Side-chain preferences of a helical minibinder against an AP complex subunit

A leucine on one of the target's helices offers an exposed hydrophobic side chain at the centre of the binding site, with a polar loop just before it and the edge of a beta sheet nearby. The target is an AP complex mu/sigma subunit domain-containing protein from Opisthokonta, and the binder is a helical minibinder of 63 residues. All structures and outcomes described here are computed, and none has been tested in the laboratory.

Target sequence: MIYCIIGFNTNGENRFYRTYSEIDIEEVKSHFNNKSVSIRYLKNYNAVFHRYANMVIAVCVDKEENLLLVGTIINRLMQTFDLLISNICELNFVYALDRIYEVIDRFIMDGKIIEMEPIKLANALNNE

Starting binder sequence: MTKAEALAFVKENRNDFDKVMEEVEERFGMGLNGFDKLLKEAAEQDEEAQELYEAFVAGQISR

Predicted structure:
């Protein structure tokens, strides 16, 4: 089960988030260590962090969740964002926030992964 | 498949996730969830295993 997904900049400012379980997103962010990819094993969850430029994506999951699958989720999210946003950077994320939330909500429902085809999803969102 | 075999396999092939998963399934009859569990359990007990696991996840993120 996915507990949350958080987008924040390297200064710690939130840009987007979704929570699917009770979790303190500021506590999660405190475990980011400035690596481009890191995995943290916390008492009640595991977290995968990915930094791209000055933006960070954190995905928190239950202790039994597959972290290779979490890696795939982040890859597919980034591919979909790249198809929908002409240049991935913090500024363009802020201007495309409604699209970012729509992408996330199509990938994840109630902490469960639905279907992640970046090209198919990007086409659906562009034709709506 | 043992933890040591899984780590050696990742270490040698970490740039090619699809190749790793294809060979893991073909040679050992193990799926993604089973392989992840072996790697994650190893990573929780050993720092070198943790670095390999993070590198493998990073390769997944960037492919």
């Amino acid at each position: 089960m996915i507990y949350c997904i958080i987008g924040f900049n390297t200064n710690g400012e939130n840009r987007f988030y979704r929570t699917y379980s009770e979790i303190d997103i500021e506590e999660v962010k405190s475990h980011f260590n400035n690596k481009s990819v890191s995995i943290r094993y916390l008492k009640n969850y595991n977290a995968v962090f990915h930094r791209y430029a000055n933006m960070v994506i954190a995905v928190c999951v239950d202790k039994e969740e597959n972290l290779l699958l979490v890696g795939t989720i982040i890859n597919r999210l980034m591919q979909t964002f790249d198809l929908l946003i002409s240049n991935i950077c913090e500024l363009n994320f802020v201007y495309a926030l409604d699209r970012i939330y729509e992408v996330i909500d199509r990938f994840i429902m109630d902490g469960k992964i639905i279907e992640m085809e970046p090209i198919k999803l990007a086409n659906a969102l562009n034709n709506e | 498949m043992t933890k040591a075999e899984a780590l050696a396999f990742v270490k040698e092939n970490r740039n090619d996730f699809d190749k790793v998963m294809e060979e893991v399934e073909e040679r050992f009859g193990m799926g993604l969830n089973g392989f992840d569990k072996l790697l994650k359990e190893a990573a929780e007990q050993d720092e070198e295993a943790q670095e390999l696991y993070e590198a493998f996840v990073a390769g997944q993120i960037s492919r």

That leucine is the target's Leu68. The binder's third helix lies against it and its neighbours Asn66 and Leu67, while the fourth follows the target's strand from Val37 to Tyr41 and reaches helical Gly71 and Asn75. Each variant is made by editing the running best, initially the starting binder, and is compared with it.

Consider aspartate in place of Glu44, on the binder's third helix, which is predicted to worsen binding. Glutamate rests against the target's Tyr41, whereas aspartate, one methylene shorter, makes no lasting contact. The binder's Asp36 also loses its hydrogen bonds to the backbone of target Leu67 and Leu68, so the cost may extend beyond the lost reach. Glu44 stays.

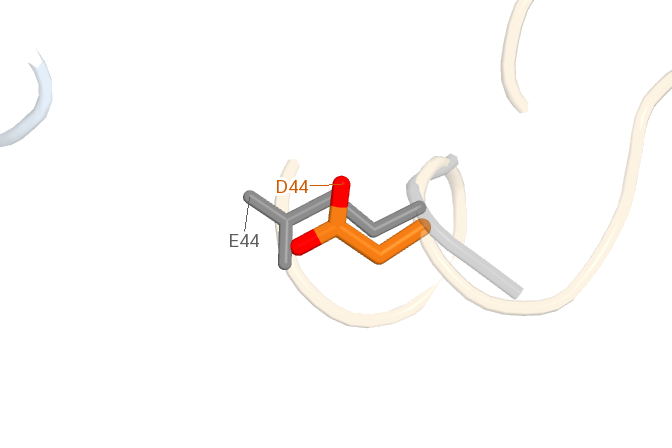
Aspartate in place of Glu44, with the old binder laid onto the new pose, the old side chain gray and the new orange; target residues, blue in these close-ups, are too distant to appear. Throughout, dashed lines are the polar contacts of just the one model drawn; the text counts only contacts that most of the models share.

Phenylalanine in place of Gln60, on the fourth helix, is expected to improve binding. Glutamine touches only the target's Gly71, while the ring covers both Gly71 and Leu68. Glycine leaves room on a helix surface, and a flat, nonpolar group plausibly fills it while shielding the leucine from water. This variant becomes the running best.

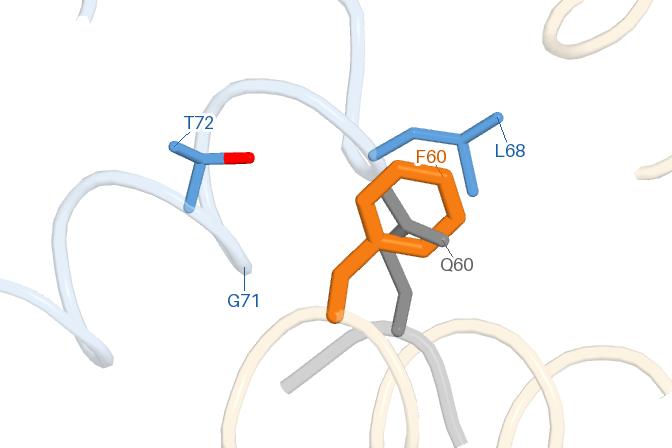
Phenylalanine in place of Gln60, beside target Leu68, Gly71 and Thr72.

With phenylalanine in place of Lys40, on the third helix, the binder is predicted to hold the target far less tightly. Lysine lays its hydrocarbon stem against target Tyr41 and Leu67 and hydrogen-bonds to the backbone of Lys63 and Glu65. A rigid ring cannot donate such bonds and may fit poorly, but the variant has no reliable modelled placement to inspect. Lys40 is retained.

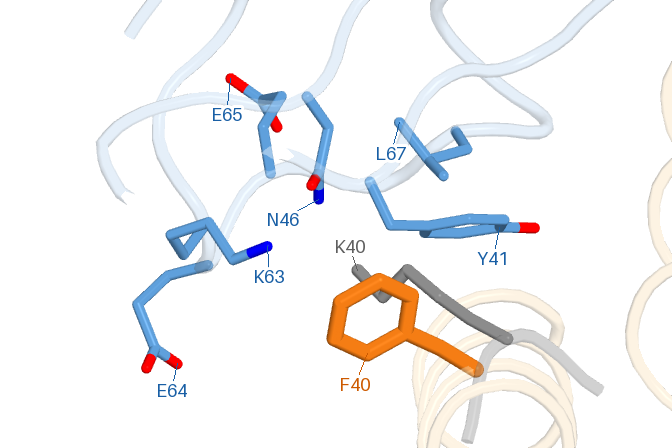
Phenylalanine in place of Lys40, with target Tyr41, Leu67 and the loop from Lys63 to Glu65.

Aspartate in place of Leu32, also on the third helix, probably improves predicted binding. Leucine contacts target Leu68 and Leu125, whereas aspartate only grazes Asn66 and Leu68. Elsewhere, the binder's Phe35 and Tyr53 gain contact with Leu68 and its Val57 with Val37, while Lys40 and Glu44 leave Tyr41. The benefit may therefore come from a reseating of the helices. The edit is carried forward.

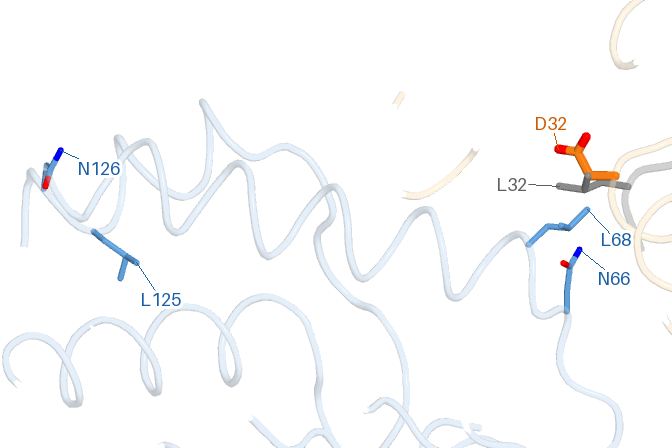
Aspartate in place of Leu32, near target Asn66, Leu68 and Leu125.

The next variant carries glutamate in place of Asp32, arginine in place of Lys40, alanine in place of Tyr53 and threonine in place of Phe60, and is predicted to associate about as readily as the running best. Alanine gives up most of the tyrosine's contact with target Ile39, Tyr41, Leu67 and Leu68. However, Glu32 hydrogen-bonds to target Asn66, Arg40 to the backbone of Lys63, and Thr60 to that of Leu68. Gains may offset losses, though the individual effects cannot be separated. The running best is unchanged.

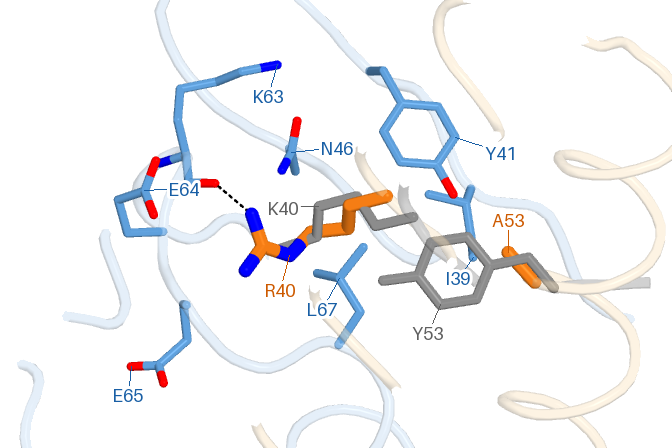
Arginine in place of Lys40 and alanine in place of Tyr53, with target Ile39, Tyr41, Glu64 and Leu67.

Consider serine in place of Glu54, on the fourth helix, which greatly worsens predicted binding. Glutamate forms a salt bridge with target Lys35, lies against Ser38 and Ile39, and hydrogen-bonds to the Ile39 backbone. Serine replaces all this with a hydrogen bond to Tyr41. Both length and negative charge appear useful along this strand edge, and Glu54 stays.

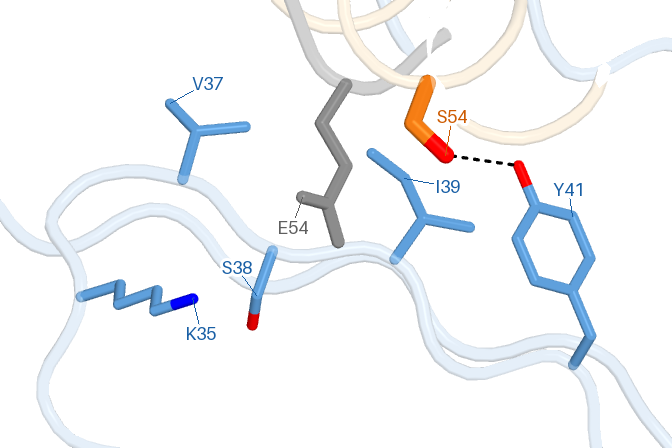
Serine in place of Glu54, with target Lys35, Ser38, Ile39 and Tyr41.

Arginine in place of Lys40, now on its own, is expected to weaken binding. It keeps the hydrogen bond to the backbone of target Glu65 and the contact with Leu67, and adds Tyr41. Yet the binder's Phe35 and Tyr53 leave Leu68, and its Val57 leaves Val37. The larger side chain may disturb the seating of the helices, despite a new salt bridge from binder Lys37 to target Glu64. Lysine is kept.

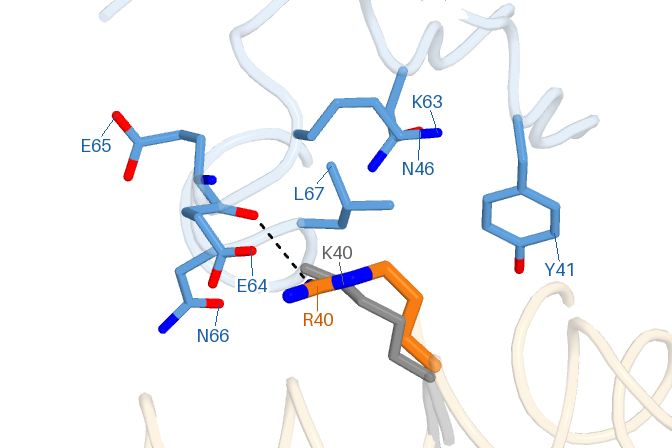
Arginine in place of Lys40, with target Tyr41, Glu65 and Leu67.

With phenylalanine in place of Leu38, the binder is predicted to hold the target about as tightly as the running best. Although this position lies on the third helix, neither side chain makes sustained contact with the target, which fits the indifference. The edit is not adopted.

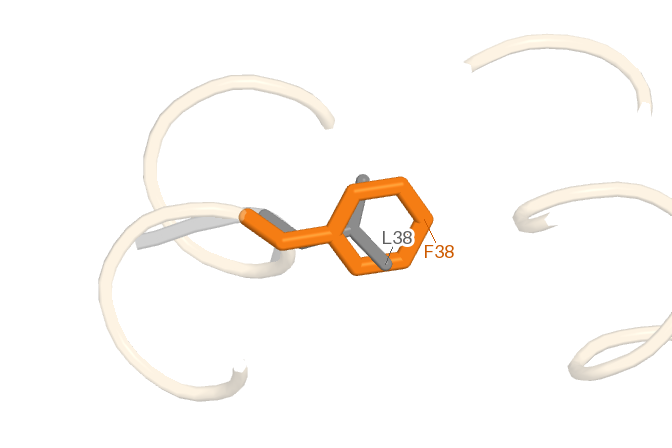
Phenylalanine in place of Leu38, with no target residue near enough to be drawn.

Methionine in place of Phe35, tyrosine in place of Asp36, alanine in place of Lys40 and isoleucine in place of Tyr53 together probably impair predicted binding severely. Met35 loses target Leu68, and Ala40 loses the Glu65 backbone. Tyr36 reaches target Val37, Ile39 and His50, Ile53 touches only Val37, and the binder's Glu54 loses its salt bridge. This suggests a displaced binder, for which no single edit can be blamed. All are discarded.

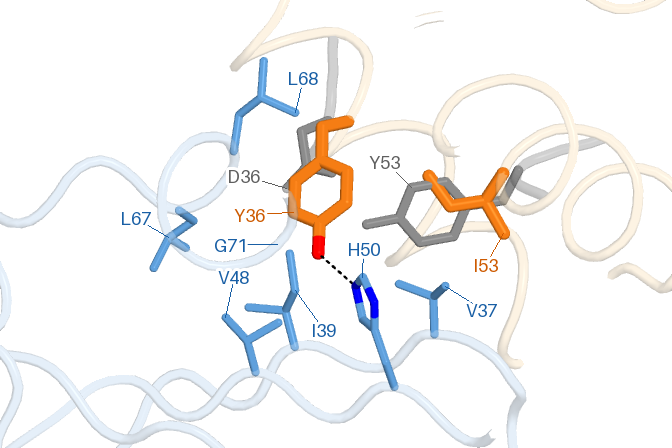
Tyrosine in place of Asp36 and isoleucine in place of Tyr53, with the old binder laid onto the new pose, near target Val37, Ile39, His50 and Leu68.

A variant with methionine in place of Lys40 is predicted to associate less readily than the running best. Methionine lies against target Tyr41 and Leu67 but gives up the hydrogen bond to Glu65. Arginine keeps that bond and also fares worse, so its loss cannot be the whole explanation. Both edits draw binder Phe35 and Tyr53 off target Leu68 and binder Val57 off Val37, suggesting that lysine best preserves the overall fit. It remains in place.

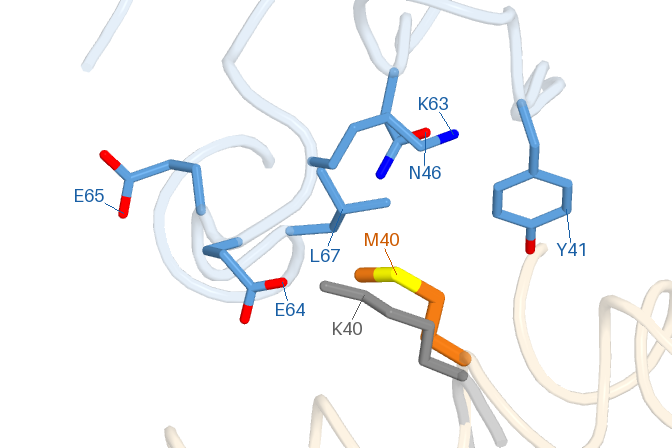
Methionine in place of Lys40, with target Tyr41, Glu65 and Leu67.

Consider tyrosine in place of Lys40, methionine in place of Ala43, methionine in place of Gln50 and phenylalanine in place of Ile61, which together are predicted to worsen binding greatly. In the running best, Ala43 skims target Tyr41, Gln50 hydrogen-bonds to it, and Ile61 nestles among Val37, His50, Gly71 and Ile74. The variant cannot be placed with confidence. A ring at position 40 recalls the phenylalanine result, but any of the edits may contribute, and none is kept.

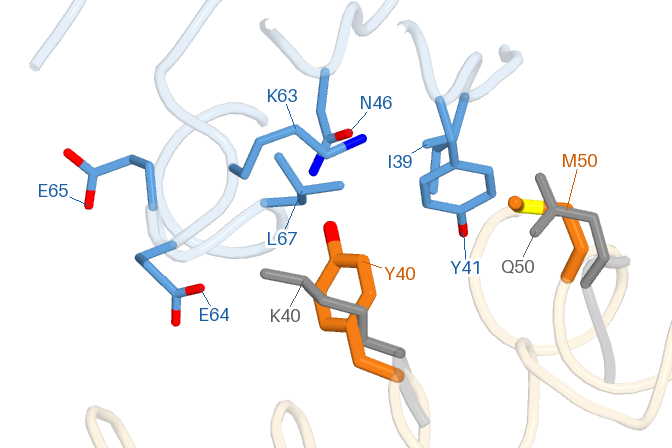
Tyrosine in place of Lys40 and methionine in place of Gln50, laid onto the earlier design's pose, near target Ile39, Tyr41 and Leu67.

Methionine in place of Tyr53, on the fourth helix, is expected to weaken binding. Tyrosine spans target Ile39, Tyr41, Leu67 and Leu68, whereas methionine reaches only Ile39 and Leu67, and the binder's Gln50 also lets go of Tyr41. A broad ring seems better able to bridge strand and helix than a narrow, flexible chain. Tyr53 stays.

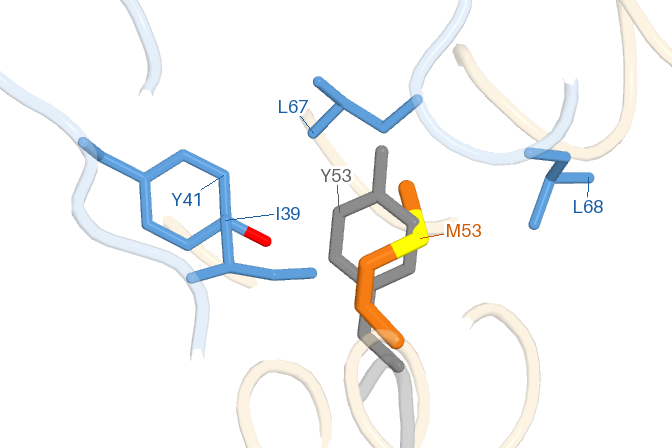
Methionine in place of Tyr53, with target Ile39, Tyr41, Leu67 and Leu68.

With valine in place of Asp36, phenylalanine in place of Val57, asparagine in place of Phe60 and tyrosine in place of Ile61, the binder is predicted to hold the target far less tightly. No dependable arrangement emerges. Valine cannot reproduce the aspartate's hydrogen bond to target Leu67, asparagine removes the ring over Leu68, and the new aromatics may crowd the surface around Val37. These possibilities remain unresolved, and the variant is set aside.

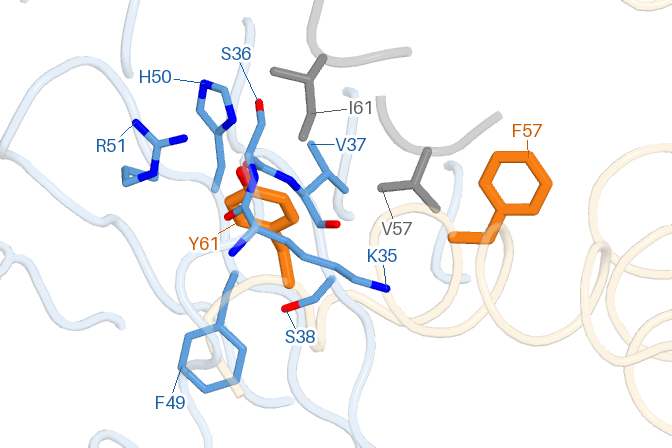
Phenylalanine in place of Val57 and tyrosine in place of Ile61, laid onto the earlier design's pose, near target Val37, Ser38 and His50.

Glutamate in place of Phe60 probably impairs predicted binding severely. The ring's contacts with target Leu68 and Gly71 disappear without replacement at this position, and the binder's Ile61 slips off Val37 and His50. Given that phenylalanine also outperforms glutamine, this patch appears to favor nonpolar cover and to tolerate a carboxylate poorly. Phe60 is retained.

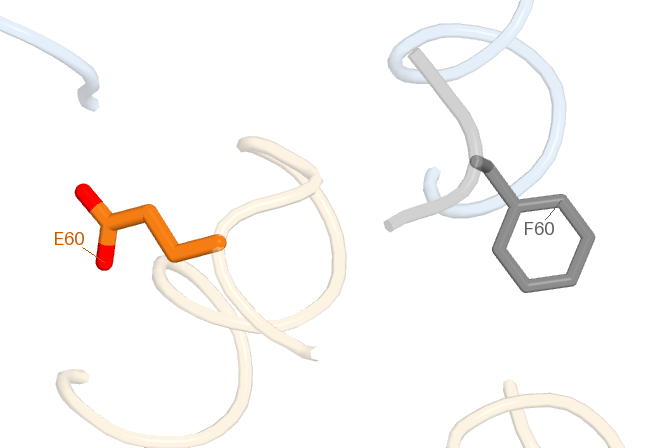
Glutamate in place of Phe60, with the old binder laid onto the new pose and no target residue near enough to be drawn.

The next variant carries lysine in place of Ala6, aspartate in place of Asn15, phenylalanine in place of Leu38 and phenylalanine in place of Gly59, and is predicted to associate more readily than the running best. These positions lie in the first helix, a loop, the third helix and the fourth, and none holds a steady contact with the target before or after. The binder's Arg63 gains a backbone hydrogen bond to target Asn75 and its Tyr53 leaves Leu68, which does little to explain the result. Replacing glycine could stiffen the fourth helix, but only Phe38 has been tested alone, with no clear effect. The whole set is carried forward.

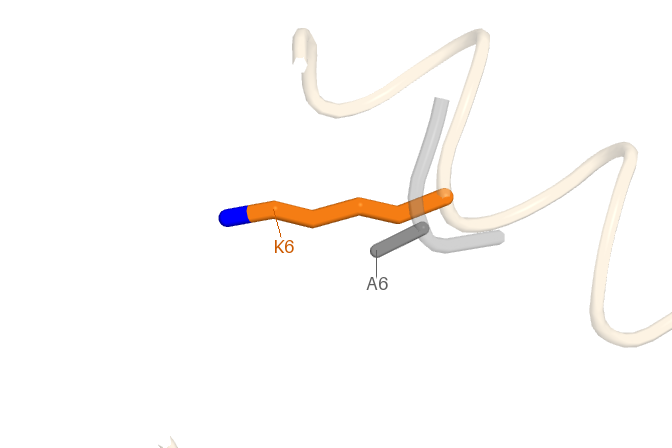
Lysine in place of Ala6, with no target residue near enough to be drawn.

Consider isoleucine in place of Phe35, on the third helix, which greatly worsens predicted binding. Phenylalanine rests on target Leu68, but isoleucine only brushes it, and the binder's Leu39 loses that contact too. Hydrophobicity alone seems insufficient, since the shorter, branched side chain lacks the ring's reach. Phe35 stays.

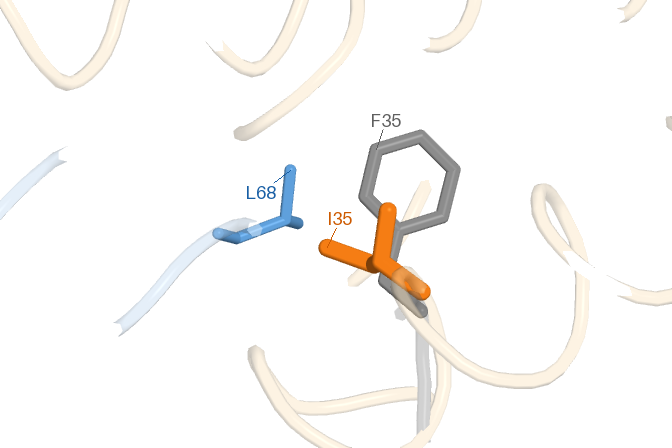
Isoleucine in place of Phe35, beside target Leu68.

The best design overall therefore carries Lys6, Asp15, Asp32, Phe38, Phe59 and Phe60. It is predicted to bind far better than the starting binder, and its interface is modelled with confidence.

Final binder sequence: MTKAEKLAFVKENRDDFDKVMEEVEERFGMGDNGFDKFLKEAAEQDEEAQELYEAFVAFFISR

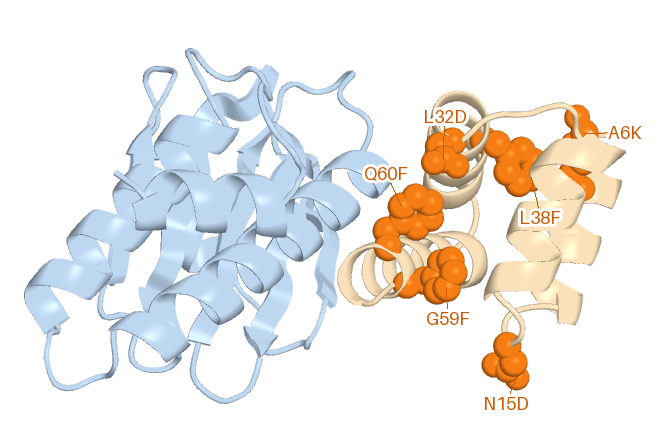
The final complex, with the target pale blue, the binder pale orange and the side chains that differ from the start as orange spheres.

The predictions favor a binder that encloses the target's Leu68, with phenylalanines at binder positions 35 and 60, and bridges target Ile39, Tyr41 and Leu67 with tyrosine at 53. They favor polar anchors around this core, namely glutamate at 54 for target Lys35 and the Ile39 backbone, and lysine at 40 for the Glu65 backbone. Aspartate is preferred to leucine at 32, and glutamate to aspartate at 44 in the starting binder. The binder's Asp36 bonds to the backbone of target Leu67 and Leu68, its Gln50 bonds to Tyr41, and its Val57 and Ile61 cover Val37, although none of these is tested alone. The predictions argue against replacing Lys40, particularly with a ring, against shortening Glu54, against an acidic side chain at 60, and against exchanging the rings at 35 and 53 for aliphatic side chains.